Interviewer: The target is an actinomycete protein containing the C-terminal domain of the microcin J25-processing protein McjB. Its sequence is: MVSVPVALGERARLSFAERCAALGCAAVARVLVSRSPRTLCRVLEAVRRGARPATEPQAARARHAVVTVSVRCAGNGCLQRSVATVLLCRLRGRWPQWCTGVRTEPFRAHAWVAVDGRPVGEPDDTRLYRPLLRVPR

The binder is a nanobody, numbered sequentially rather than by an antibody scheme, and it starts as: EVQLVESGGGLVQPGGSLTLSCAASGFTISRYDIAWYRQAPGKKRELVAGVPVFRGPDYMDSVKGRFTISRDNAKNSVYLQMNSLRAEDTAVYYCAAISIDTGEIAYWGQGTLVTVSS

Backbone model:
Amino acid sequence: MVSVPVALGERARLSFAERCAALGCAAVARVLVSRSPRTLCRVLEAVRRGARPATEPQAARARHAVVTVSVRCAGNGCLQRSVATVLLCRLRGRWPQWCTGVRTEPFRAHAWVAVDGRPVGEPDDTRLYRPLLRVPR
Amino acid sequence: EVQLVESGGGLVQPGGSLTLSCAASGFTISRYDIAWYRQAPGKKRELVAGVPVFRGPDYMDSVKGRFTISRDNAKNSVYLQMNSLRAEDTAVYYCAAISIDTGEIAYWGQGTLVTVSS
Repeated sequence: MVSVPVALGERARLSFAERCAALGCAAVARVLVSRSPRTLCRVLEAVRRGARPATEPQAARARHAVVTVSVRCAGNGCLQRSVATVLLCRLRGRWPQWCTGVRTEPFRAHAWVAVDGRPVGEPDDTRLYRPLLRVPR
Repeated sequence: EVQLVESGGGLVQPGGSLTLSCAASGFTISRYDIAWYRQAPGKKRELVAGVPVFRGPDYMDSVKGRFTISRDNAKNSVYLQMNSLRAEDTAVYYCAAISIDTGEIAYWGQGTLVTVSS
């Protein structure tokens, strides 16, 4: 198997099982984000049911796995990245906060995951975004 | 061909009303946060109002209570209802589409002039 040089944004090593799970979550996330925003939110609310809250290390590891296996998630695909991250946490019985938000100067949108209100694996300027929607726990 | 086209600008008296439209072609607005900006002569372009995909509208304080933004995904359009217009609302008004997938501005319109003058 030949690795694509740009496919792994980070250097942490993942087991084969972790890679497969992350790839599956990234693929499912790509399908989900193509649906209407209402459908996306309904699905995420349903998938969250029964999950325990994620810890920061658990959310960080899931996010890392997703950005490692998916070039779009490592790049500018913030919506898919955030959805894939919560799905991977859910496979492990956990759920972080799924968040979207906007900032006004300049007007920008962003999607991320948070634990206890703190964005996980995000640049410091993510705190400038006003959260518009959260799927808690 | 991808475009945002503003319309509805014109001359109006102080205290008057005007409705601006922003029509998209070549893409669907359902996946974009839409914002209106305005730029008066000699001034920086400033945000006026936005209608995010995942939440209801938001407004700058200077227009809150006077302006109403709405989106109609079926008509692929966004509207800015401007009431109680003042001379300081005189500007070229632009709409912008921000991708919810990336968070970046993807498209700007060409602008429509609003002049509030007695």

Where do they meet?

Designer: The binder's CDR2 sets Phe54 among target Pro37, Cys41, Trp98, Thr100 and Leu133, and its Asp58 forms a salt bridge with target Arg130. CDR1 and CDR3 hydrogen-bond to the target's backbone, while binder Ala35, Tyr37, Leu47 and Ile98 gather around target Phe107. All structures and outcomes here are computed, not measured.

Interviewer: What does changing binder Asp101 to Phe do?

Designer: It is expected to hurt badly. Asp101 pairs its backbone with those of target Cys78 and Leu79. With Phe, the model cannot place the binder reliably, so the cause is unclear.

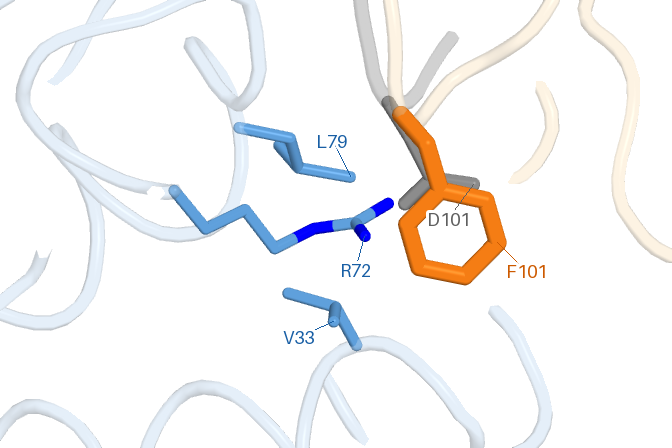
Asp101 to Phe, with the old side chain gray, the new one orange, and target Val33, Arg72 and Leu79 blue. In every panel, a dashed line is a polar contact in that particular model; the description keeps to bonds found in a majority of the models.

Interviewer: And Arg31 to His, in CDR1?

Designer: That comes out far ahead in the prediction and becomes the parent sequence, the basis for further changes. Both residues hydrogen-bond to the backbone of target Val33 and Arg35, so the contacts don't explain the gain. Perhaps the compact ring makes those bonds with less flexibility to lose.

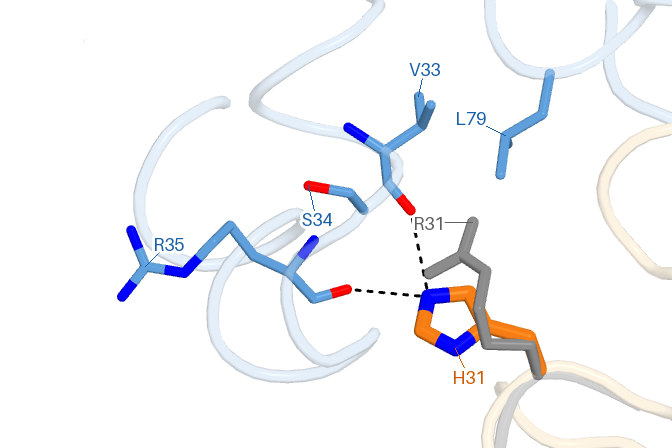
Arg31 to His beside target Val33, Ser34, Arg35 and Leu79.

Interviewer: What about Asp33 to Trp with Pro52 to Phe?

Designer: This variant is much less likely to bind, by the model. In the parent sequence, Asp33 rests against target Phe107, and Pro52 against target Val102 and Leu132. No dependable complex emerges with the aromatic rings; either might crowd that patch.

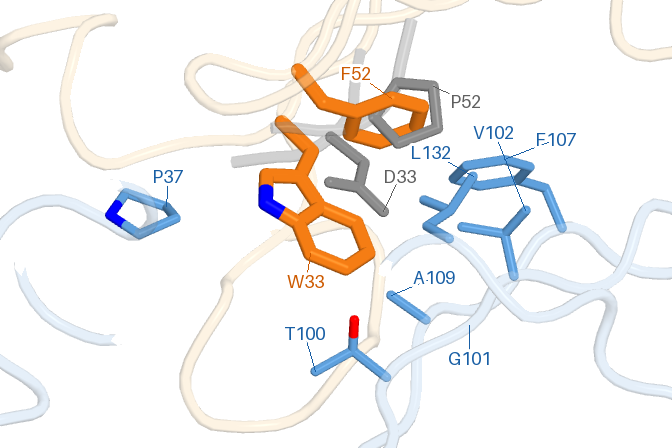
Asp33 to Trp and Pro52 to Phe near target Val102, Phe107 and Leu132.

Interviewer: In CDR3, Ile98 to Leu with Glu104 to Arg?

Designer: The pair is predicted to be very harmful. Ile98 lies against target Phe107 and Arg108, while Glu104 grazes target Asn76 and Arg108. The variant's placement is uncertain. Different branching at 98 could matter, as could a positive charge near the target's arginine.

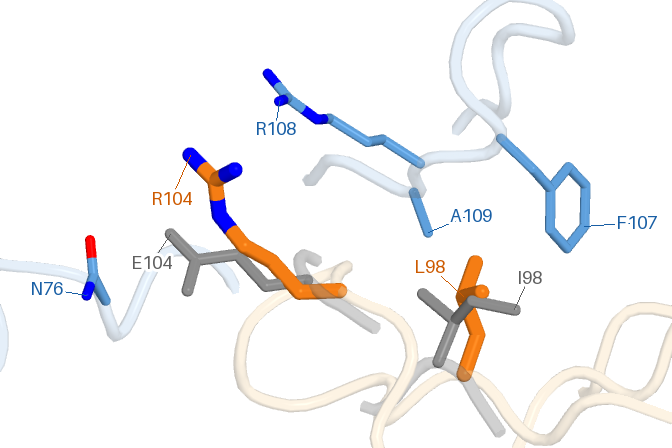
Ile98 to Leu and Glu104 to Arg with target Asn76, Phe107 and Arg108.

Interviewer: How does Ser99 to Asp fare?

Designer: It comes out behind in the prediction. Serine brushes target Ala109, whereas aspartate holds no lasting contact. A charge may be awkward to accommodate within this loop.

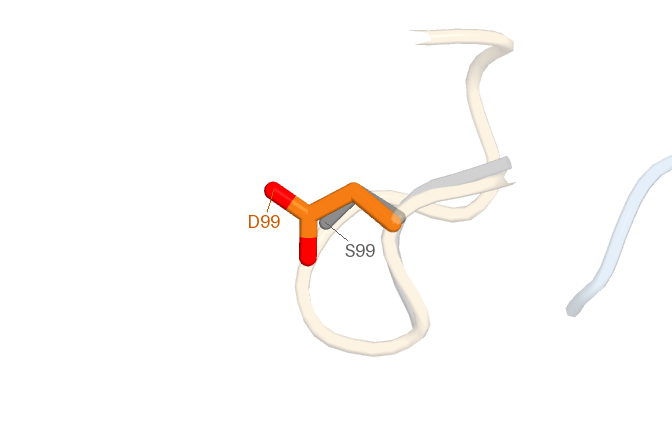
Ser99 to Asp, with no target residue close enough to draw.

Interviewer: And Asp33 to Asn?

Designer: It is expected to reduce affinity sharply. Asp33 touches target Phe107, and with Asn the model finds no convincing arrangement. Since the side chains are similar in size, I suspect the charge or hydrogen-bonding pattern matters.

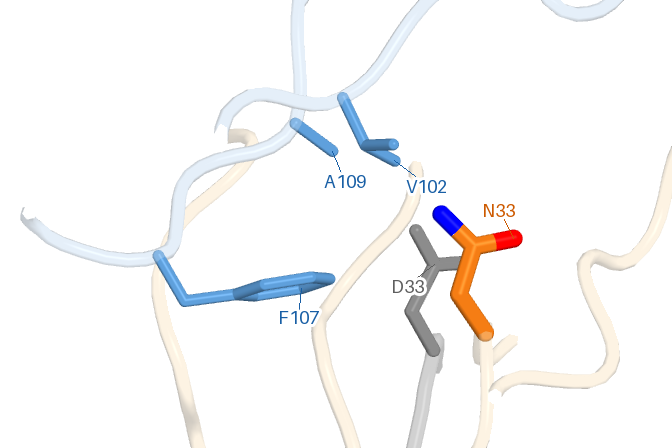
Asp33 to Asn near target Val102, Phe107 and Ala109.

Interviewer: What of Arg55 to Ala with Ile105 to Leu?

Designer: Together they are expected to help, and both enter the parent sequence. Ala55 still touches target Leu132 but lacks arginine's hydrogen bond to its backbone. Leu105 gives up isoleucine's contact with target Arg108. Those losses don't account for a gain, and this variant cannot assign the credit.

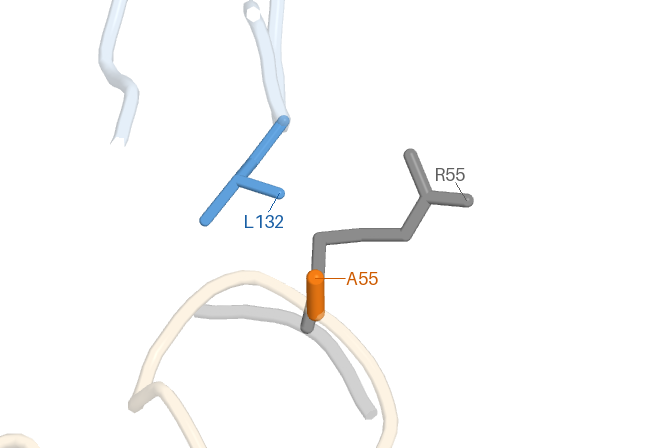
Arg55 to Ala beside target Leu132.

Interviewer: From there, Ala55 to Tyr with Asp101 to Phe?

Designer: That falls far behind in the prediction. Tyr55 stays on target Leu132. Phe101 keeps the backbone bonds to target Cys78 and Leu79 and adds packing against target Val33 and Leu79. Binder Tyr37 also gains target Phe107, and binder Phe54 gains target Leu40 and Leu79. More contact evidently need not mean better predicted binding.

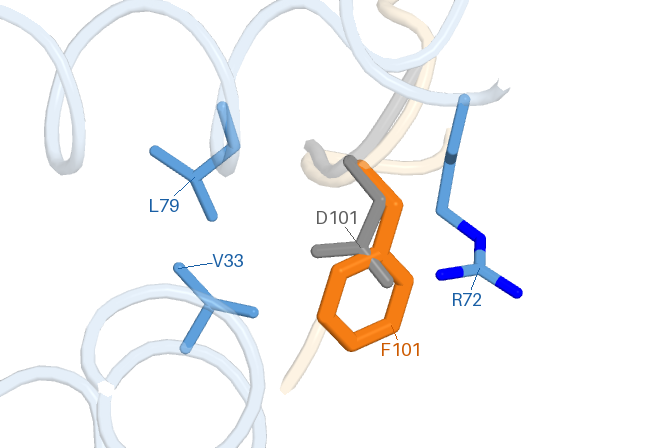
Asp101 to Phe with target Val33, Arg72 and Leu79.

Interviewer: How about Val53 to Thr with Gly103 to Pro?

Designer: By the model, binding becomes far less likely. Position 53 loses its hold on target Pro37. Proline lacks glycine's amide hydrogen, and the backbone bond to target Ala109 disappears, leaving only glancing contact with target Asn76 and Arg108. The binder shifts, its His31 losing the backbone bonds and its Phe54 trading target Cys41 for Leu79. Either change could start that shift.

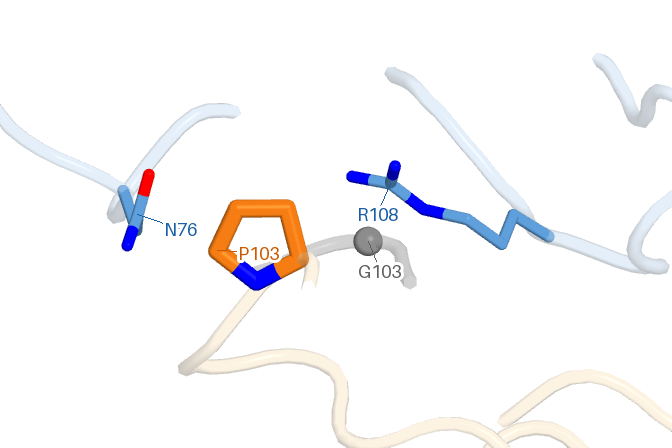
Gly103 to Pro near target Asn76 and Arg108, with the old binder laid onto the new pose.

Interviewer: Ile98 to Tyr with Asp101 to Asn?

Designer: The combination is expected to reduce affinity. Tyr98 keeps target Phe107 but loses Arg108, to which binder Gly103 gains a backbone hydrogen bond. Asn101 preserves the pairing with target Cys78 and Leu79. The cost could lie in the ring's bulk or the lost charge.

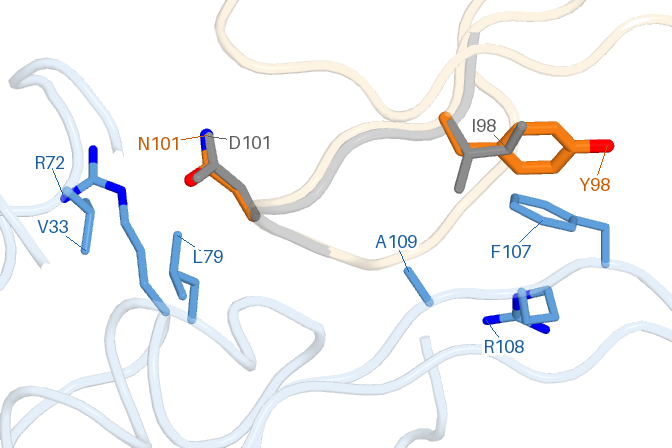
Ile98 to Tyr and Asp101 to Asn with target Leu79, Phe107 and Arg108.

Interviewer: What happens with Ile100 to Phe and Thr102 to Leu?

Designer: They are predicted to do great harm. Ile100 sits against target Leu79 and Thr102 against target Asn76, but the variant has no trustworthy placement. Larger side chains may not fit where the backbones approach so closely.

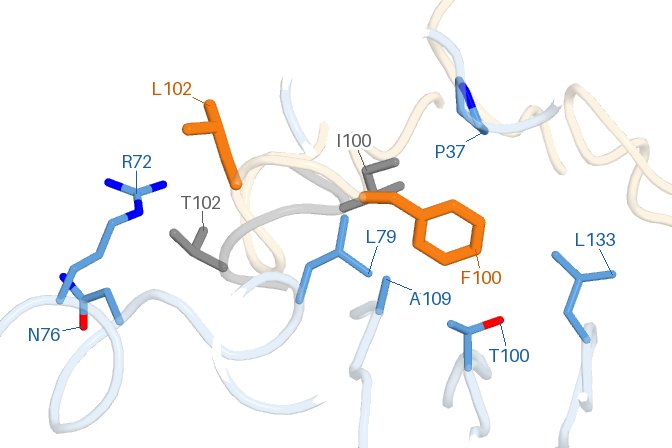
Ile100 to Phe and Thr102 to Leu near target Pro37, Asn76 and Leu79.

Interviewer: And Ile100 to Leu alone?

Designer: It is expected to hurt severely. The model no longer settles on a complex, so the contact with target Leu79 cannot be assessed. Leucine matches isoleucine in size, suggesting that shape matters here, perhaps the branch next to the backbone, which Phe also lacks.

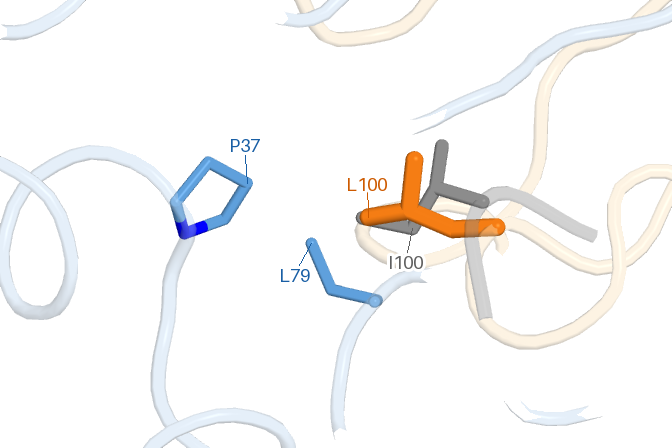
Ile100 to Leu beside target Pro37 and Leu79.

Interviewer: Suppose we take His31 to Arg and Leu105 to Ile.

Designer: That variant comes out far behind in the prediction. Arg31 keeps the bonds to the backbone of target Val33 and Arg35 and adds contact with Ser34. Neither residue at 105 steadily touches the target. The contacts offer no explanation, though the result agrees with the earlier preference for histidine.

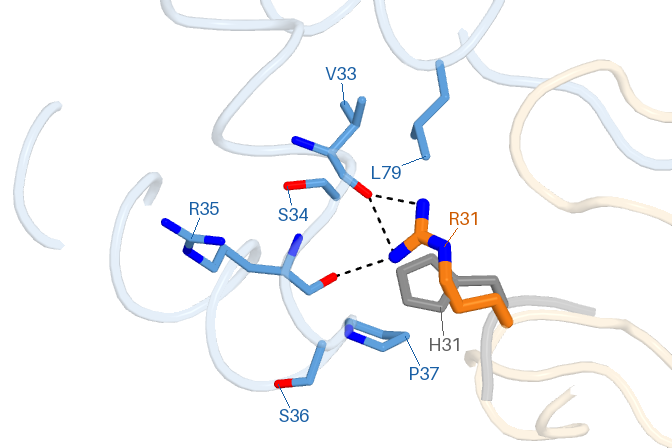
His31 to Arg with target Val33, Ser34 and Arg35.

Interviewer: What about Leu105 to Ile by itself?

Designer: It is predicted to be harmful, though less so than the pair. Isoleucine skims target Phe107 and Arg108, where leucine has no stable contact. So Leu105 contributes in its own right, possibly through the conformation of CDR3.

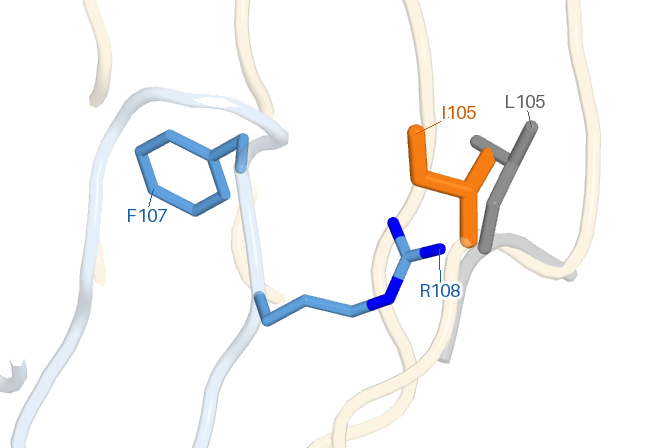
Leu105 to Ile near target Phe107 and Arg108.

Interviewer: Back in CDR2, Ala55 to Leu?

Designer: Expected affinity drops steeply. Alanine touches target Leu132, while leucine reaches target Thr100, Ala109 and Leu133. Binder Pro52 loses target Leu132, and binder Phe54 exchanges target Leu133 for Leu79. The larger residue seems to displace its neighbors.

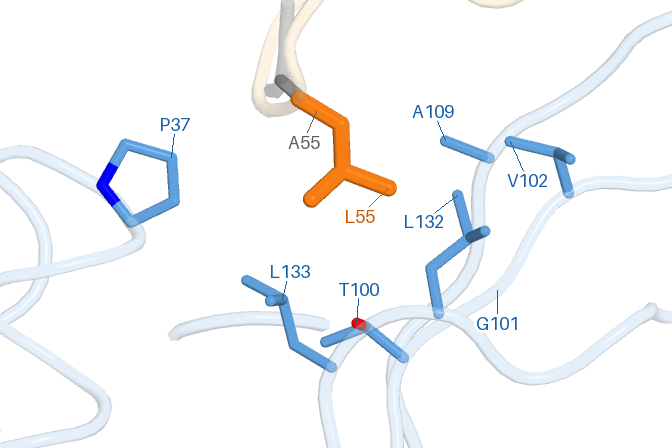
Ala55 to Leu near target Thr100, Ala109, Leu132 and Leu133, with the old binder laid onto the new pose.

Interviewer: And Thr102 to Tyr with Glu104 to Leu?

Designer: The model makes this variant much less likely to bind. Thr102 meets target Asn76 and Glu104 lightly touches target Arg108, but their replacements cannot be placed with confidence. Added bulk or the missing negative charge might be responsible.

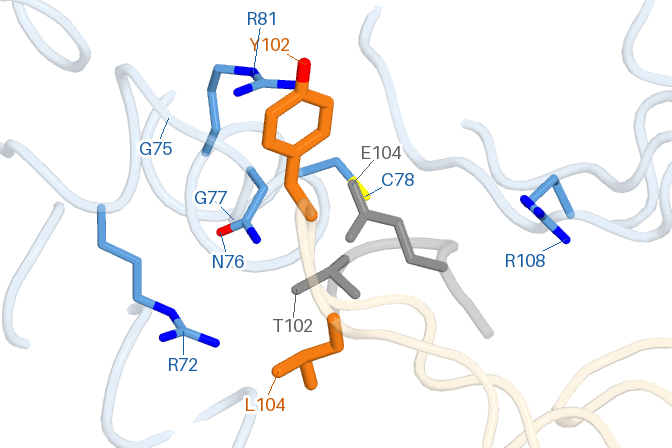
Thr102 to Tyr and Glu104 to Leu near target Asn76 and Arg108, with the variant laid onto the earlier pose.

Interviewer: How does Ile98 to Val do?

Designer: It is expected to enhance affinity, and it joins the parent sequence. Valine keeps target Phe107 and Arg108 and adds Ala109. Binder Tyr37 and Ala96 gain contact with target Phe107 as binder Leu47 loses it, and Tyr37 hydrogen-bonds to the backbone of target Thr104. A slightly smaller side chain may let that target loop settle closer.

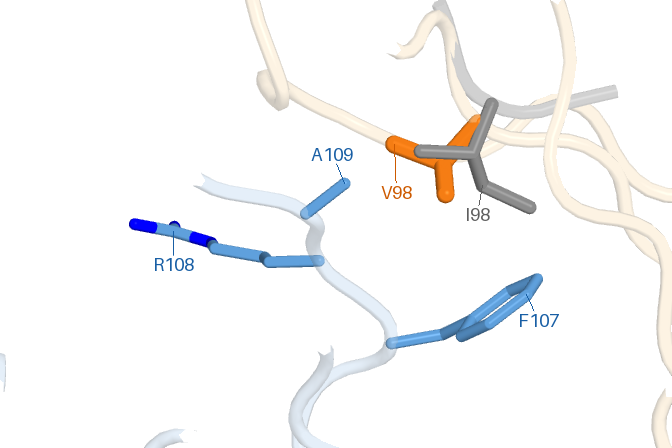
Ile98 to Val with target Phe107, Arg108 and Ala109.

Interviewer: And Asp33 to Glu?

Designer: It is predicted to be harmless but no real help, so Asp stays. Aspartate only grazes target Val102, Phe107, Ala109 and Leu132 here, while glutamate rests more fully on Val102 and Phe107. Set beside the Asn result, this suggests that charge matters more than length.

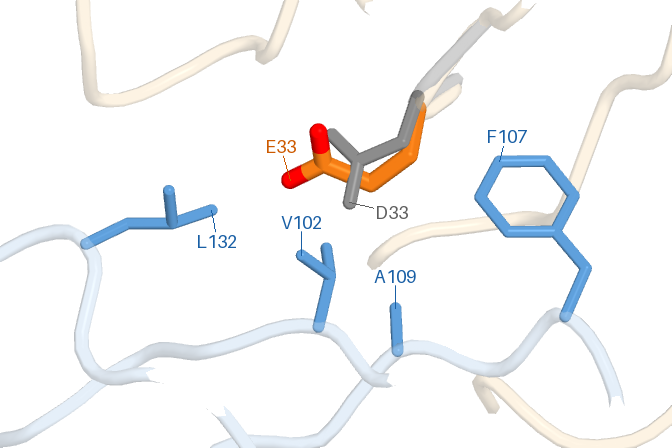
Asp33 to Glu near target Val102, Phe107, Ala109 and Leu132.

Interviewer: Which design stands best overall?

Designer: The one combining Arg31 to His, Arg55 to Ala, Ile98 to Val and Ile105 to Leu. It comes out far ahead of the start in the prediction, with a confidently modelled interface: EVQLVESGGGLVQPGGSLTLSCAASGFTISHYDIAWYRQAPGKKRELVAGVPVFAGPDYMDSVKGRFTISRDNAKNSVYLQMNSLRAEDTAVYYCAAVSIDTGELAYWGQGTLVTVSS

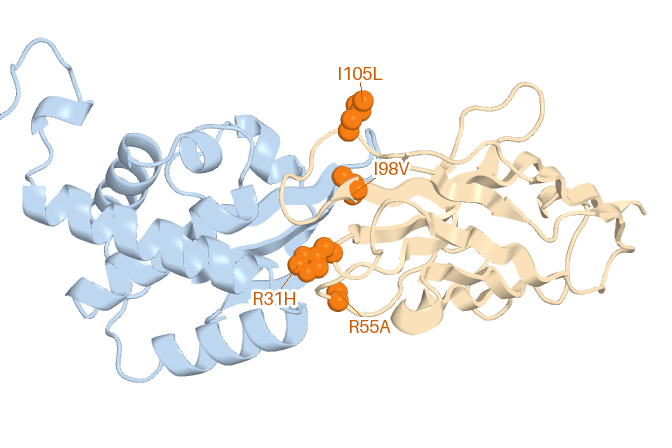
The final complex, with the target pale blue, the binder pale orange and side chains that differ from the start as orange spheres.

Interviewer: So what does this target want from a binder?

Designer: The predictions favor close hydrophobic packing combined with hydrogen bonds to the target's backbone. Binder Phe54 occupies the patch around target Trp98, binder Tyr37 meets target Thr104 and Phe107, and binder Asp58 pairs with target Arg130, though no variant changes those positions. Binder Asp101 and Gly103 supply the backbone pairing.

Elsewhere on the binder, the predictions favor His over Arg at 31, an acidic residue at 33, small Ala at 55, Val at 98 against target Phe107, Ile at 100 against target Leu79, and Leu at 105. They disfavor Leu at 55 or 100, Asp at 99 and Phe at 101. Pro at 103, added bulk at 52 or 102, and replacing Glu104 also look risky, although that evidence comes only from paired changes.